The target is a hexapeptide-repeat transferase from Pedobacter, a protein whose chain contributes a run of short strands and loops to the surface considered here.

Target sequence: MNNIRAAGGKILIGEKCLIAQNVNLIGSNHSIAKEHNILDQSWDDSKLNVIIGNDVWIGCGATILPGVKIGNGAIIAAGSVVVRDVEEYAIHGGIPAKFIKFRS

The binder is a 78-residue miniprotein, and the work began from this design.

Starting design: HHLTVKISAQLGSPAANRAMVLALRYVLKKEGDNYREINVTSVKERGGSYYVTIRVTDHNGNVKDKYFRVKDEKVYEQ

The predicted pose of the binder on its target:
Amino acid sequence: MNNIRAAGGKILIGEKCLIAQNVNLIGSNHSIAKEHNILDQSWDDSKLNVIIGNDVWIGCGATILPGVKIGNGAIIAAGSVVVRDVEEYAIHGGIPAKFIKFRS
Amino acid sequence: HHLTVKISAQLGSPAANRAMVLALRYVLKKEGDNYREINVTSVKERGGSYYVTIRVTDHNGNVKDKYFRVKDEKVYEQ
């Protein structure tokens, strides 16, 4: 069995998302900041994907950094820089983005 | 490799936004690995369809525009 493809740097966007103007989604397939043995080149490149779930709303001017997963139903406030994962149905905002509240 | 997705287009309505996202997902799914940048540069409504222009830059820096018509939740590359 050949399993010779590894995806890296991908950006995945779920269904029913709204992505406003001037949003930047930044994927990368490698980061020295991740746990990485230099001699082991088989580690999982998917750690640097941007993964946006279903029903996400990303406000204008937001930037999503490599490796971030945004949970289903989340909202990213306008102008935010998202540096870490966002929980399902959470609202995050700011630079860097921080948890504000869950949707009602 | 790195991939940056940018939205430069004016998005005048929720329907235009949805059309843009459908075209963007189409490109990402089919060809996303080919590019270092994908930029949605235009969304125009004409005759019940949305026409989305996506500028793509490959890993060598070569740029081209791709054109899509979106109608009834379906994406047609022109």

In its modelled pose, two parts of the binder met the target. The first strand and the residues leading into it (Leu3, Val5, Ile7) lay along the target's Asn22 to Gly27, joined by backbone hydrogen bonds, with Leu3 and Val5 also covering the target's Ile11. Helix 1 supplied the rest: Asn17 and Met20 near the target's Leu18 and Ile19, then Leu24, Arg25 and Leu28 over the stretch from Ile11 to Glu15. Structures and outcomes alike came from computation; whether any change truly helps or hurts binding was never tested by measurement. Each mutant was built on the current lead, the best design so far, and compared with it.

The first mutant carried His1→Gln + Asn17→Tyr. His1, in the N-terminal loop, made a backbone hydrogen bond with the target's Asn29. Asn17, on helix 1, lay against the target's Leu18, and its side chain hydrogen-bonded to the backbone of Ile19. Predicted affinity fell sharply, and the starting design remained the current lead. The mutant had no confidently modelled pose, so its new contacts cannot be read. Tyrosine's much greater bulk at position 17 may have been hard to fit, but the two changes were not separated.

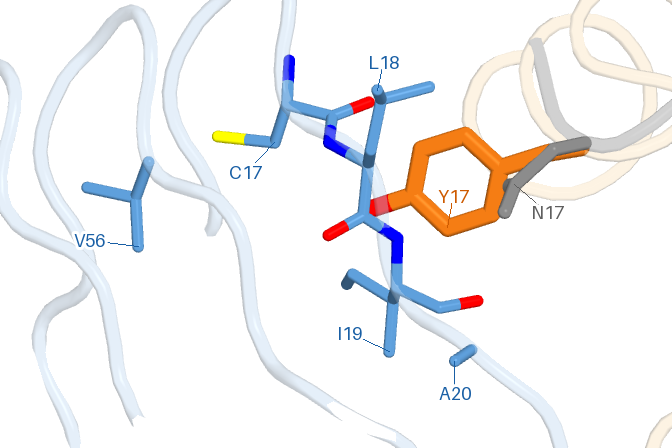
Asn17→Tyr laid onto the earlier design's pose, with the old side chain in gray, the new one in orange and target residues, including Leu18 and Ile19, in blue. Throughout, dashed lines are the polar contacts of just the one model drawn; the text goes by what most predictions agree on, which may be fewer bonds.

Next came Leu28→Trp, toward the far end of helix 1. Leu28 rested on the target's Ile11 and Ile13, a greasy contact between branched side chains. The mutant came out far behind in the prediction and was not carried forward. No reliable pose was left to show where the tryptophan went. A likely reason is size: a large ring system may not fit where leucine did.

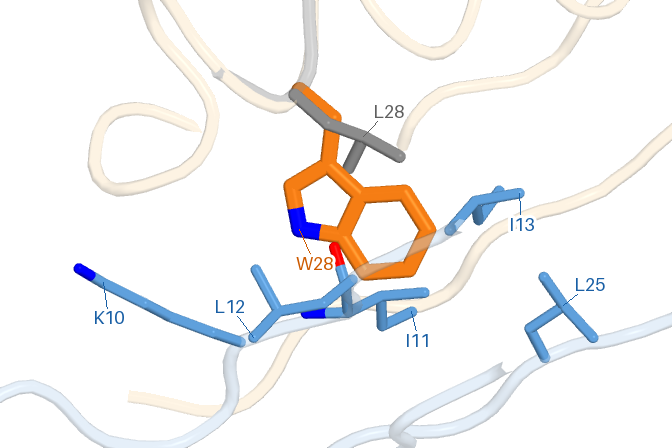
Leu28→Trp laid onto the earlier design's pose, near the target's Ile11 and Ile13.

The same position was then given a smaller aromatic ring, Leu28→Tyr, again replacing the leucine that covered the target's Ile11 and Ile13. Computed binding went down by a large margin, leaving the current lead unchanged. Here too the model did not settle on a trustworthy pose. Tyrosine is still bulkier than leucine, and it brings a polar hydroxyl to a greasy contact, so poor fit remains the simplest inference.

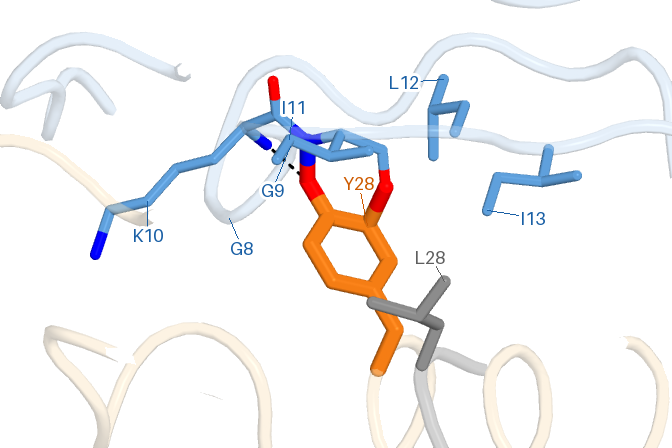
Leu28→Tyr, with the target's Ile11 and Ile13 among the residues drawn.

Attention moved to strand 1 and the loop after it with Ile7→Leu + Ala9→Ile. Ile7 lay against the target's Gln21 and paired through its backbone with Asn22 and Val23; Ala9 made only slight contact with Gln21. Both changes kept the side chains greasy, the first altering shape and the second adding size. Together they were predicted to destabilize the complex strongly, and the mutant was dropped. With no dependable pose, the contacts do not show which change mattered; altered packing along this edge is one possibility.

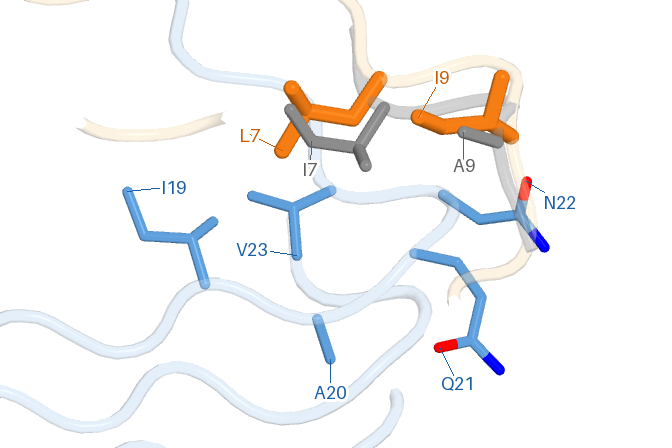
Ile7→Leu + Ala9→Ile, with target residues Ile19 to Val23 drawn.

Thr4→Val + Arg25→Ile paired a strand change with a helix change. Thr4 only grazed the target's Leu25 and Ile26. Arg25 did much more: its side chain hydrogen-bonded to the backbone of Ile13 and Gly14 and lay against Ile13, Gly14 and Glu15. Predicted affinity dropped steeply, so the current lead stood. The new contacts could not be assigned with confidence. Isoleucine cannot form hydrogen bonds through its side chain, which plausibly contributed, though the pair leaves the share of each change open.

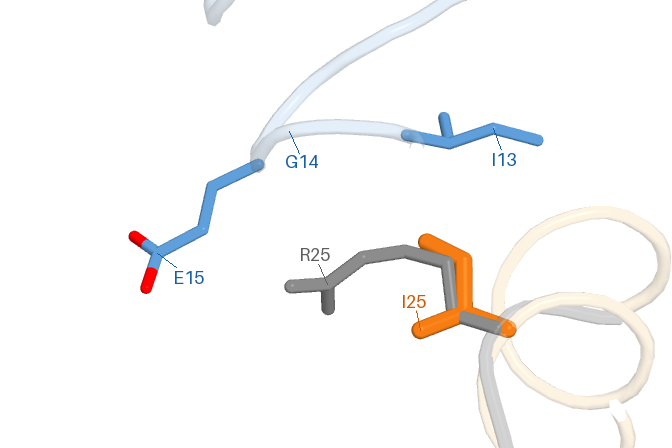
Arg25→Ile laid onto the earlier design's pose, beside the target's Ile13, Gly14 and Glu15.

A second pair, Val5→Leu + Arg25→Glu, touched the same helix position. Val5, in strand 1, covered the target's Ile11 and Leu25 and shared a backbone hydrogen bond with Leu25. Arg25 still had the contacts just described, and glutamate would reverse its charge. The mutant fell far behind in the prediction and was set aside. Its pose was too uncertain to interpret. A negative side chain near the target's Glu15 would be expected to meet repulsion, but the slightly larger leucine at position 5 may also have played a part.

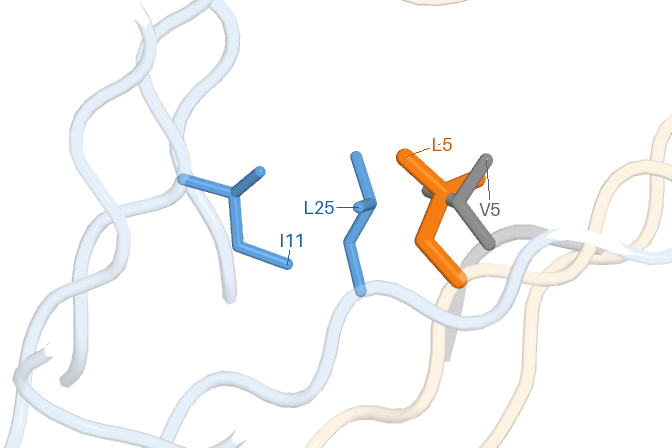
Val5→Leu, with the target's Ile11 and Leu25 drawn.

Leu22→Lys changed a helix 1 residue that had no steady contact with the target, swapping a greasy side chain for a long, positively charged one. Computed binding went up by a large margin, and this mutant became the current lead. Lys22 itself still made no steady contact. Elsewhere, Ser8 gained a backbone hydrogen bond to the target's Gln21, Asn17 now also lay against Ile19, and Arg18 settled on Leu18. These shifts accompany the gain, but they do not explain how a residue away from the target produced it.

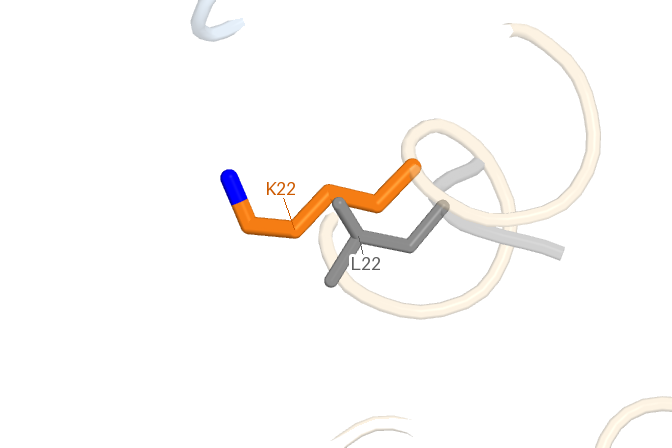
Leu22→Lys, where no target residue is close enough to be drawn.

On that new background, Ala9→Glu + Leu24→Ser was tried. Ala9 made slight contact with the target's Gln21, while Leu24, on helix 1, sat against Ile13. The changes put a charge in the loop and replaced a greasy helix side chain with a small polar one. The pair was predicted to weaken binding severely, and the Lys22 design stayed in place. No pose could be trusted. Serine offers little greasy surface to Ile13, a reasonable partial explanation, but the effect of Glu9 was not isolated.

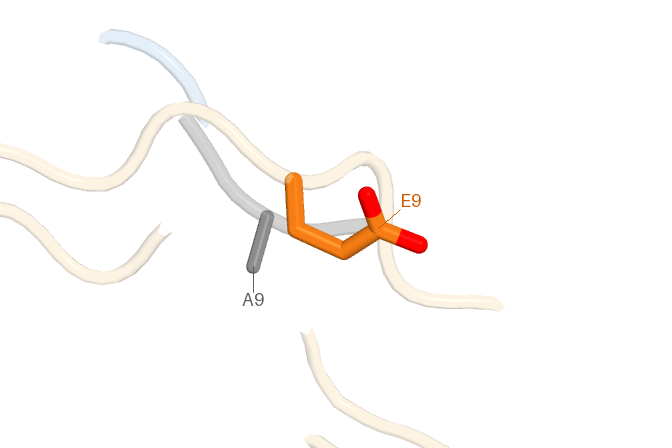
Ala9→Glu, where no target residue is close enough to be drawn.

Arg18→Ile tested whether the charged side chain resting on the target's Leu18 could be replaced by a greasy one. In the prediction the mutant was about level with the current lead, so it was not adopted. Ile18 still lay against Leu18, although Asn17 lost its contact with Ile19. Both side chains have enough carbon to cover a leucine, which may be why the exchange mattered so little.

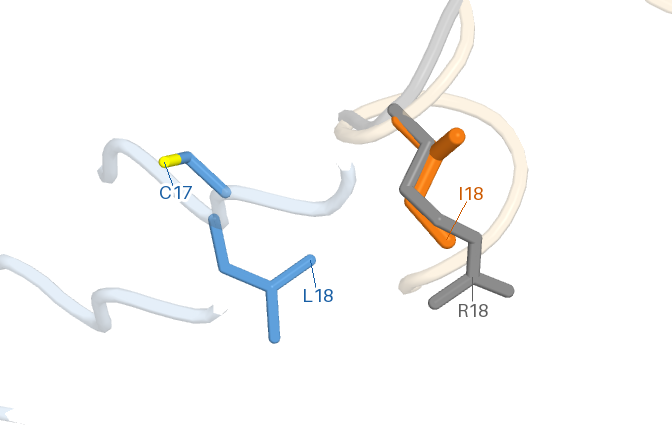
Arg18→Ile, with the target's Cys17 and Leu18 drawn.

Leu3→Val trimmed a greasy side chain just before strand 1. Leu3 covered the target's Ile11 and had a backbone hydrogen bond with Gly27. Predicted affinity was essentially unchanged, and leucine was kept. The valine held both of those contacts and also lay against Lys10 and Gly27. Since a somewhat smaller greasy residue could still cover Ile11, the near-equal result is unsurprising.

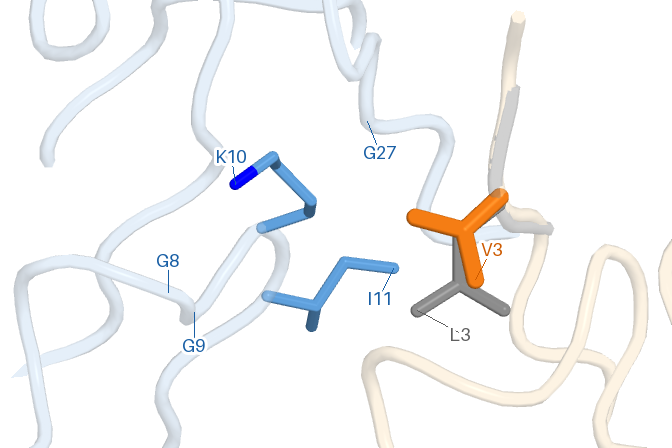
Leu3→Val, with the target's Lys10, Ile11 and Gly27 among the residues drawn.

Gly32→Gln changed the end of helix 1. Glycine has no side chain, and Gly32 only skimmed the target's Ala7; glutamine offered both reach and a polar amide. The mutant came out plainly ahead in the prediction and became the current lead, now carrying Lys22 and Gln32. Gln32 lay against the target's Lys10, and its side chain hydrogen-bonded to the backbone of Ile11. Ser8's backbone bond to Gln21 and Asn17's contact with Ile19 were lost. The new polar contact probably more than made up for them.

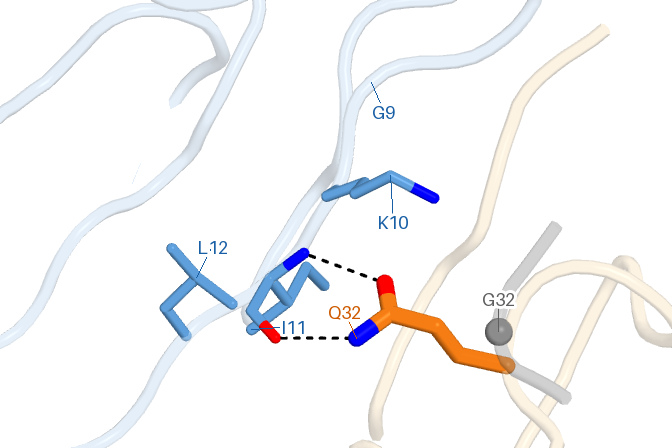
Gly32→Gln, with the target's Lys10 and Ile11 among the residues drawn.

Leu11→Phe enlarged a loop residue that sat against the target's Ala20. The outcome was close to a tie, and the leucine was retained. Phe11 kept the contact with Ala20 and gained no other. The added aromatic bulk seems to have found nothing further to hold on to.

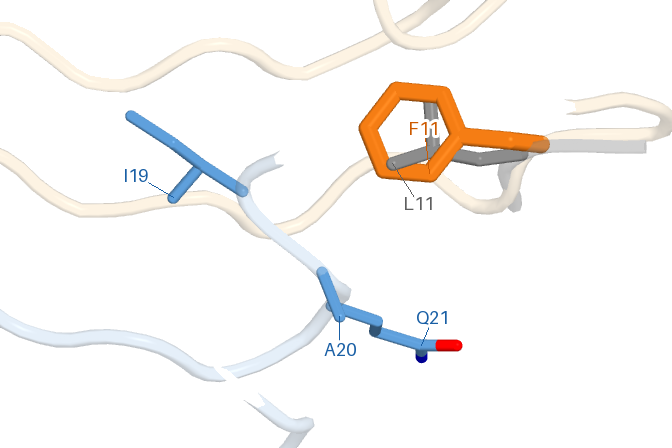
Leu11→Phe, with the target's Ile19, Ala20 and Gln21 drawn.

Leu11→Ala + Glu37→Met went the other way at position 11, cutting the side chain that touched the target's Ala20 down to a methyl group. Glu37, on strand 2, had no steady target contact. Computed binding rose plainly, and both changes entered the current lead. Neither Ala11 nor Met37 touched the target steadily. Around them, Gln10 now lay against Gln21, and Ile7 moved from Gln21 to Ile19; Met20 lost its contact with Ile19, and Val21 lost its contact with Cys17. A smaller residue 11 may have let the loop resettle, but the pair does not show which change brought the gain.

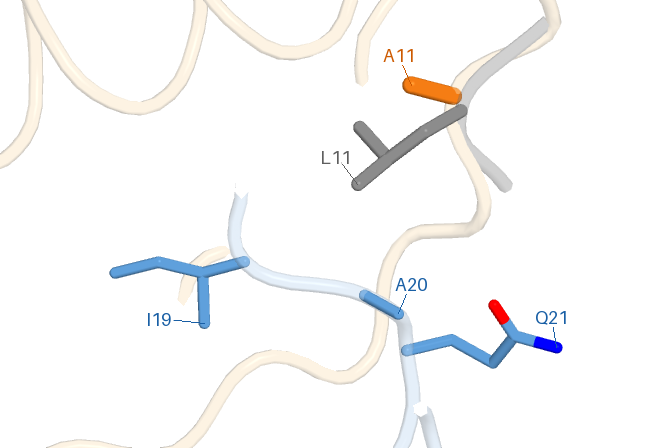
Leu11→Ala, with the target's Ile19, Ala20 and Gln21 drawn.

Pro14→Gly altered the start of helix 1, where the rigid proline made slight contact with the target's Leu18. The prediction showed no meaningful difference, and proline stayed. Gly14 grazed Leu18 just as lightly. With so little contact to lose, a small effect makes sense.

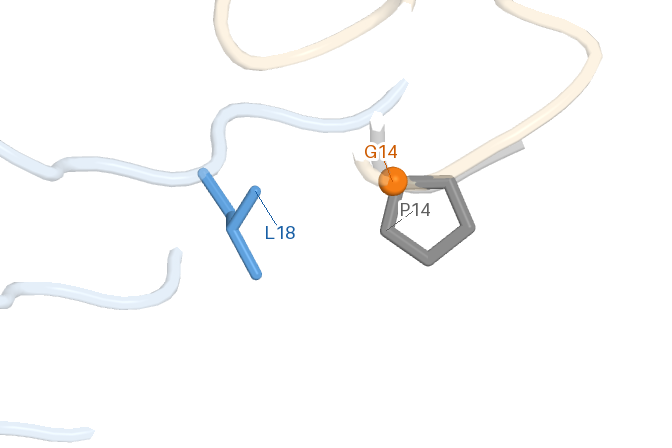
Pro14→Gly, with the target's Leu18 drawn.

His2→Asn + Leu3→Ser made the N-terminal edge smaller and more polar. His2 lay against the target's Ser28 and Asn29; Leu3 covered Ile11 and had its backbone hydrogen bond with Gly27. Predicted affinity held about steady, so neither change was taken up. Asn2 kept Ser28 but lost Asn29, while Ser3 kept the backbone bond and lost Ile11. The surviving backbone bond may have helped limit the cost.

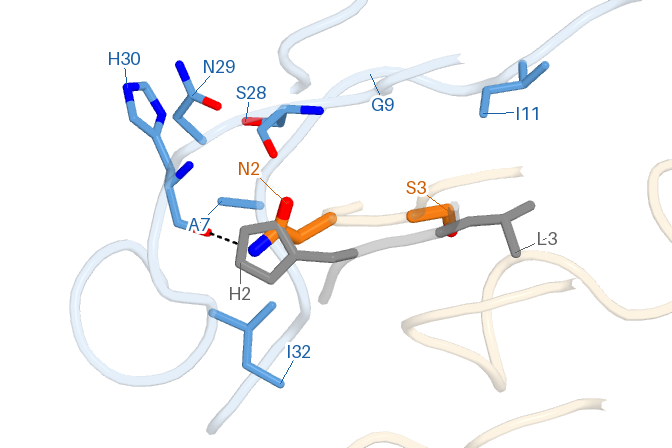
His2→Asn + Leu3→Ser, with the target's Ile11, Ser28 and Asn29 among the residues drawn.

His2→Tyr placed a larger aromatic side chain at the same edge, where His2 met the target's Ser28 and Asn29. The mutant was predicted to bind about as well as the current lead, which kept its histidine. Tyr2 stayed against Ser28, gave up Asn29, and both packed against and hydrogen-bonded to the target's His30. New contacts thus replaced an old one without a clear net benefit.

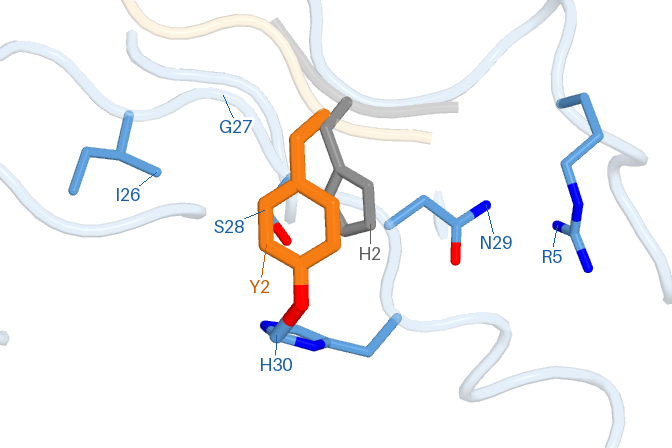
His2→Tyr, with the target's Ser28, Asn29 and His30 among the residues drawn.

Arg25→Tyr returned to the helix position facing the target's Ile13, Gly14 and Glu15, this time as a single change. The arginine still hydrogen-bonded through its side chain to the backbone of Ile13 and Gly14. Tyrosine is large and can also hydrogen-bond, but it has no positive charge. The change was predicted to destabilize the complex severely and was rejected. Tyr25 only grazed Ile13, and the other contacts were gone. Like isoleucine and glutamate before it, tyrosine lacks arginine's long, positively charged side chain, which appears to suit this site near Glu15.

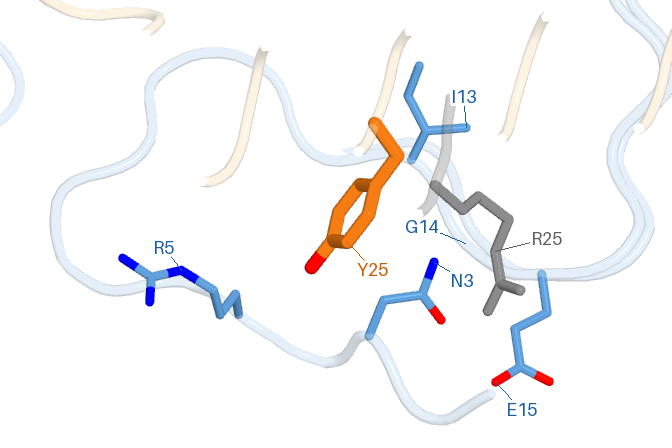
Arg25→Tyr, with the target's Ile13, Gly14 and Glu15 among the residues drawn.

The best design overall was therefore the one carrying Leu22→Lys, Gly32→Gln and Leu11→Ala + Glu37→Met, predicted to bind far more strongly than the starting design.

Final design: HHLTVKISAQAGSPAANRAMVKALRYVLKKEQDNYRMINVTSVKERGGSYYVTIRVTDHNGNVKDKYFRVKDEKVYEQ

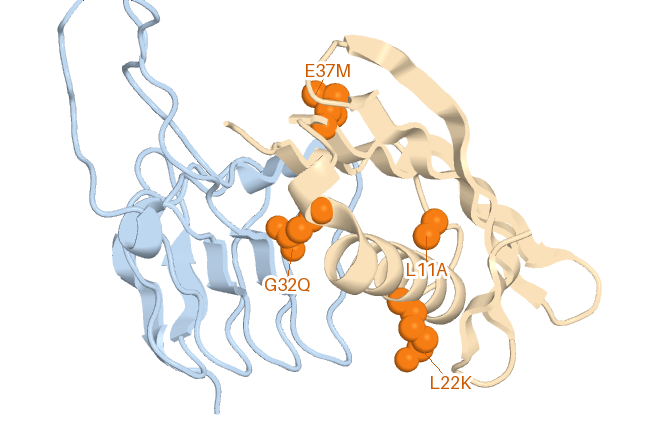
The whole final complex, with the target in pale blue, the binder in pale orange and the side chains that differ from the start shown as orange spheres.

The predictions favor a binder that pairs a strand with the target's Asn22 to Gly27 and lays a helix over Lys10 to Ile19. On the helix, position 25 most clearly wants arginine: tyrosine alone failed badly there, and isoleucine and glutamate failed within pairs. Position 28 favors leucine against Ile11 and Ile13, and the bulky aromatics tried there should be avoided. Position 32 rewards a side chain such as glutamine that can reach Lys10 and the backbone of Ile11. Asp33, which formed a modelled salt bridge with Lys10 in the final design, was never varied, but its charge suits that lysine.

Other lessons are less certain. Keeping Asn17 near Leu18 and Ile19, a greasy Leu24 on Ile13, and Val5 and Ile7 in the strand is the cautious choice, because changes there failed only in combination. Position 18 accepted either arginine or isoleucine, and positions 2, 3 and 14 tolerated the substitutions tried, so they look like poor places to seek large gains. At position 11, extra bulk brought nothing, while alanine was favorable only alongside Met37. Finally, lysine at position 22 was strongly favored without touching the target, a reminder that residues outside the interface deserve testing too.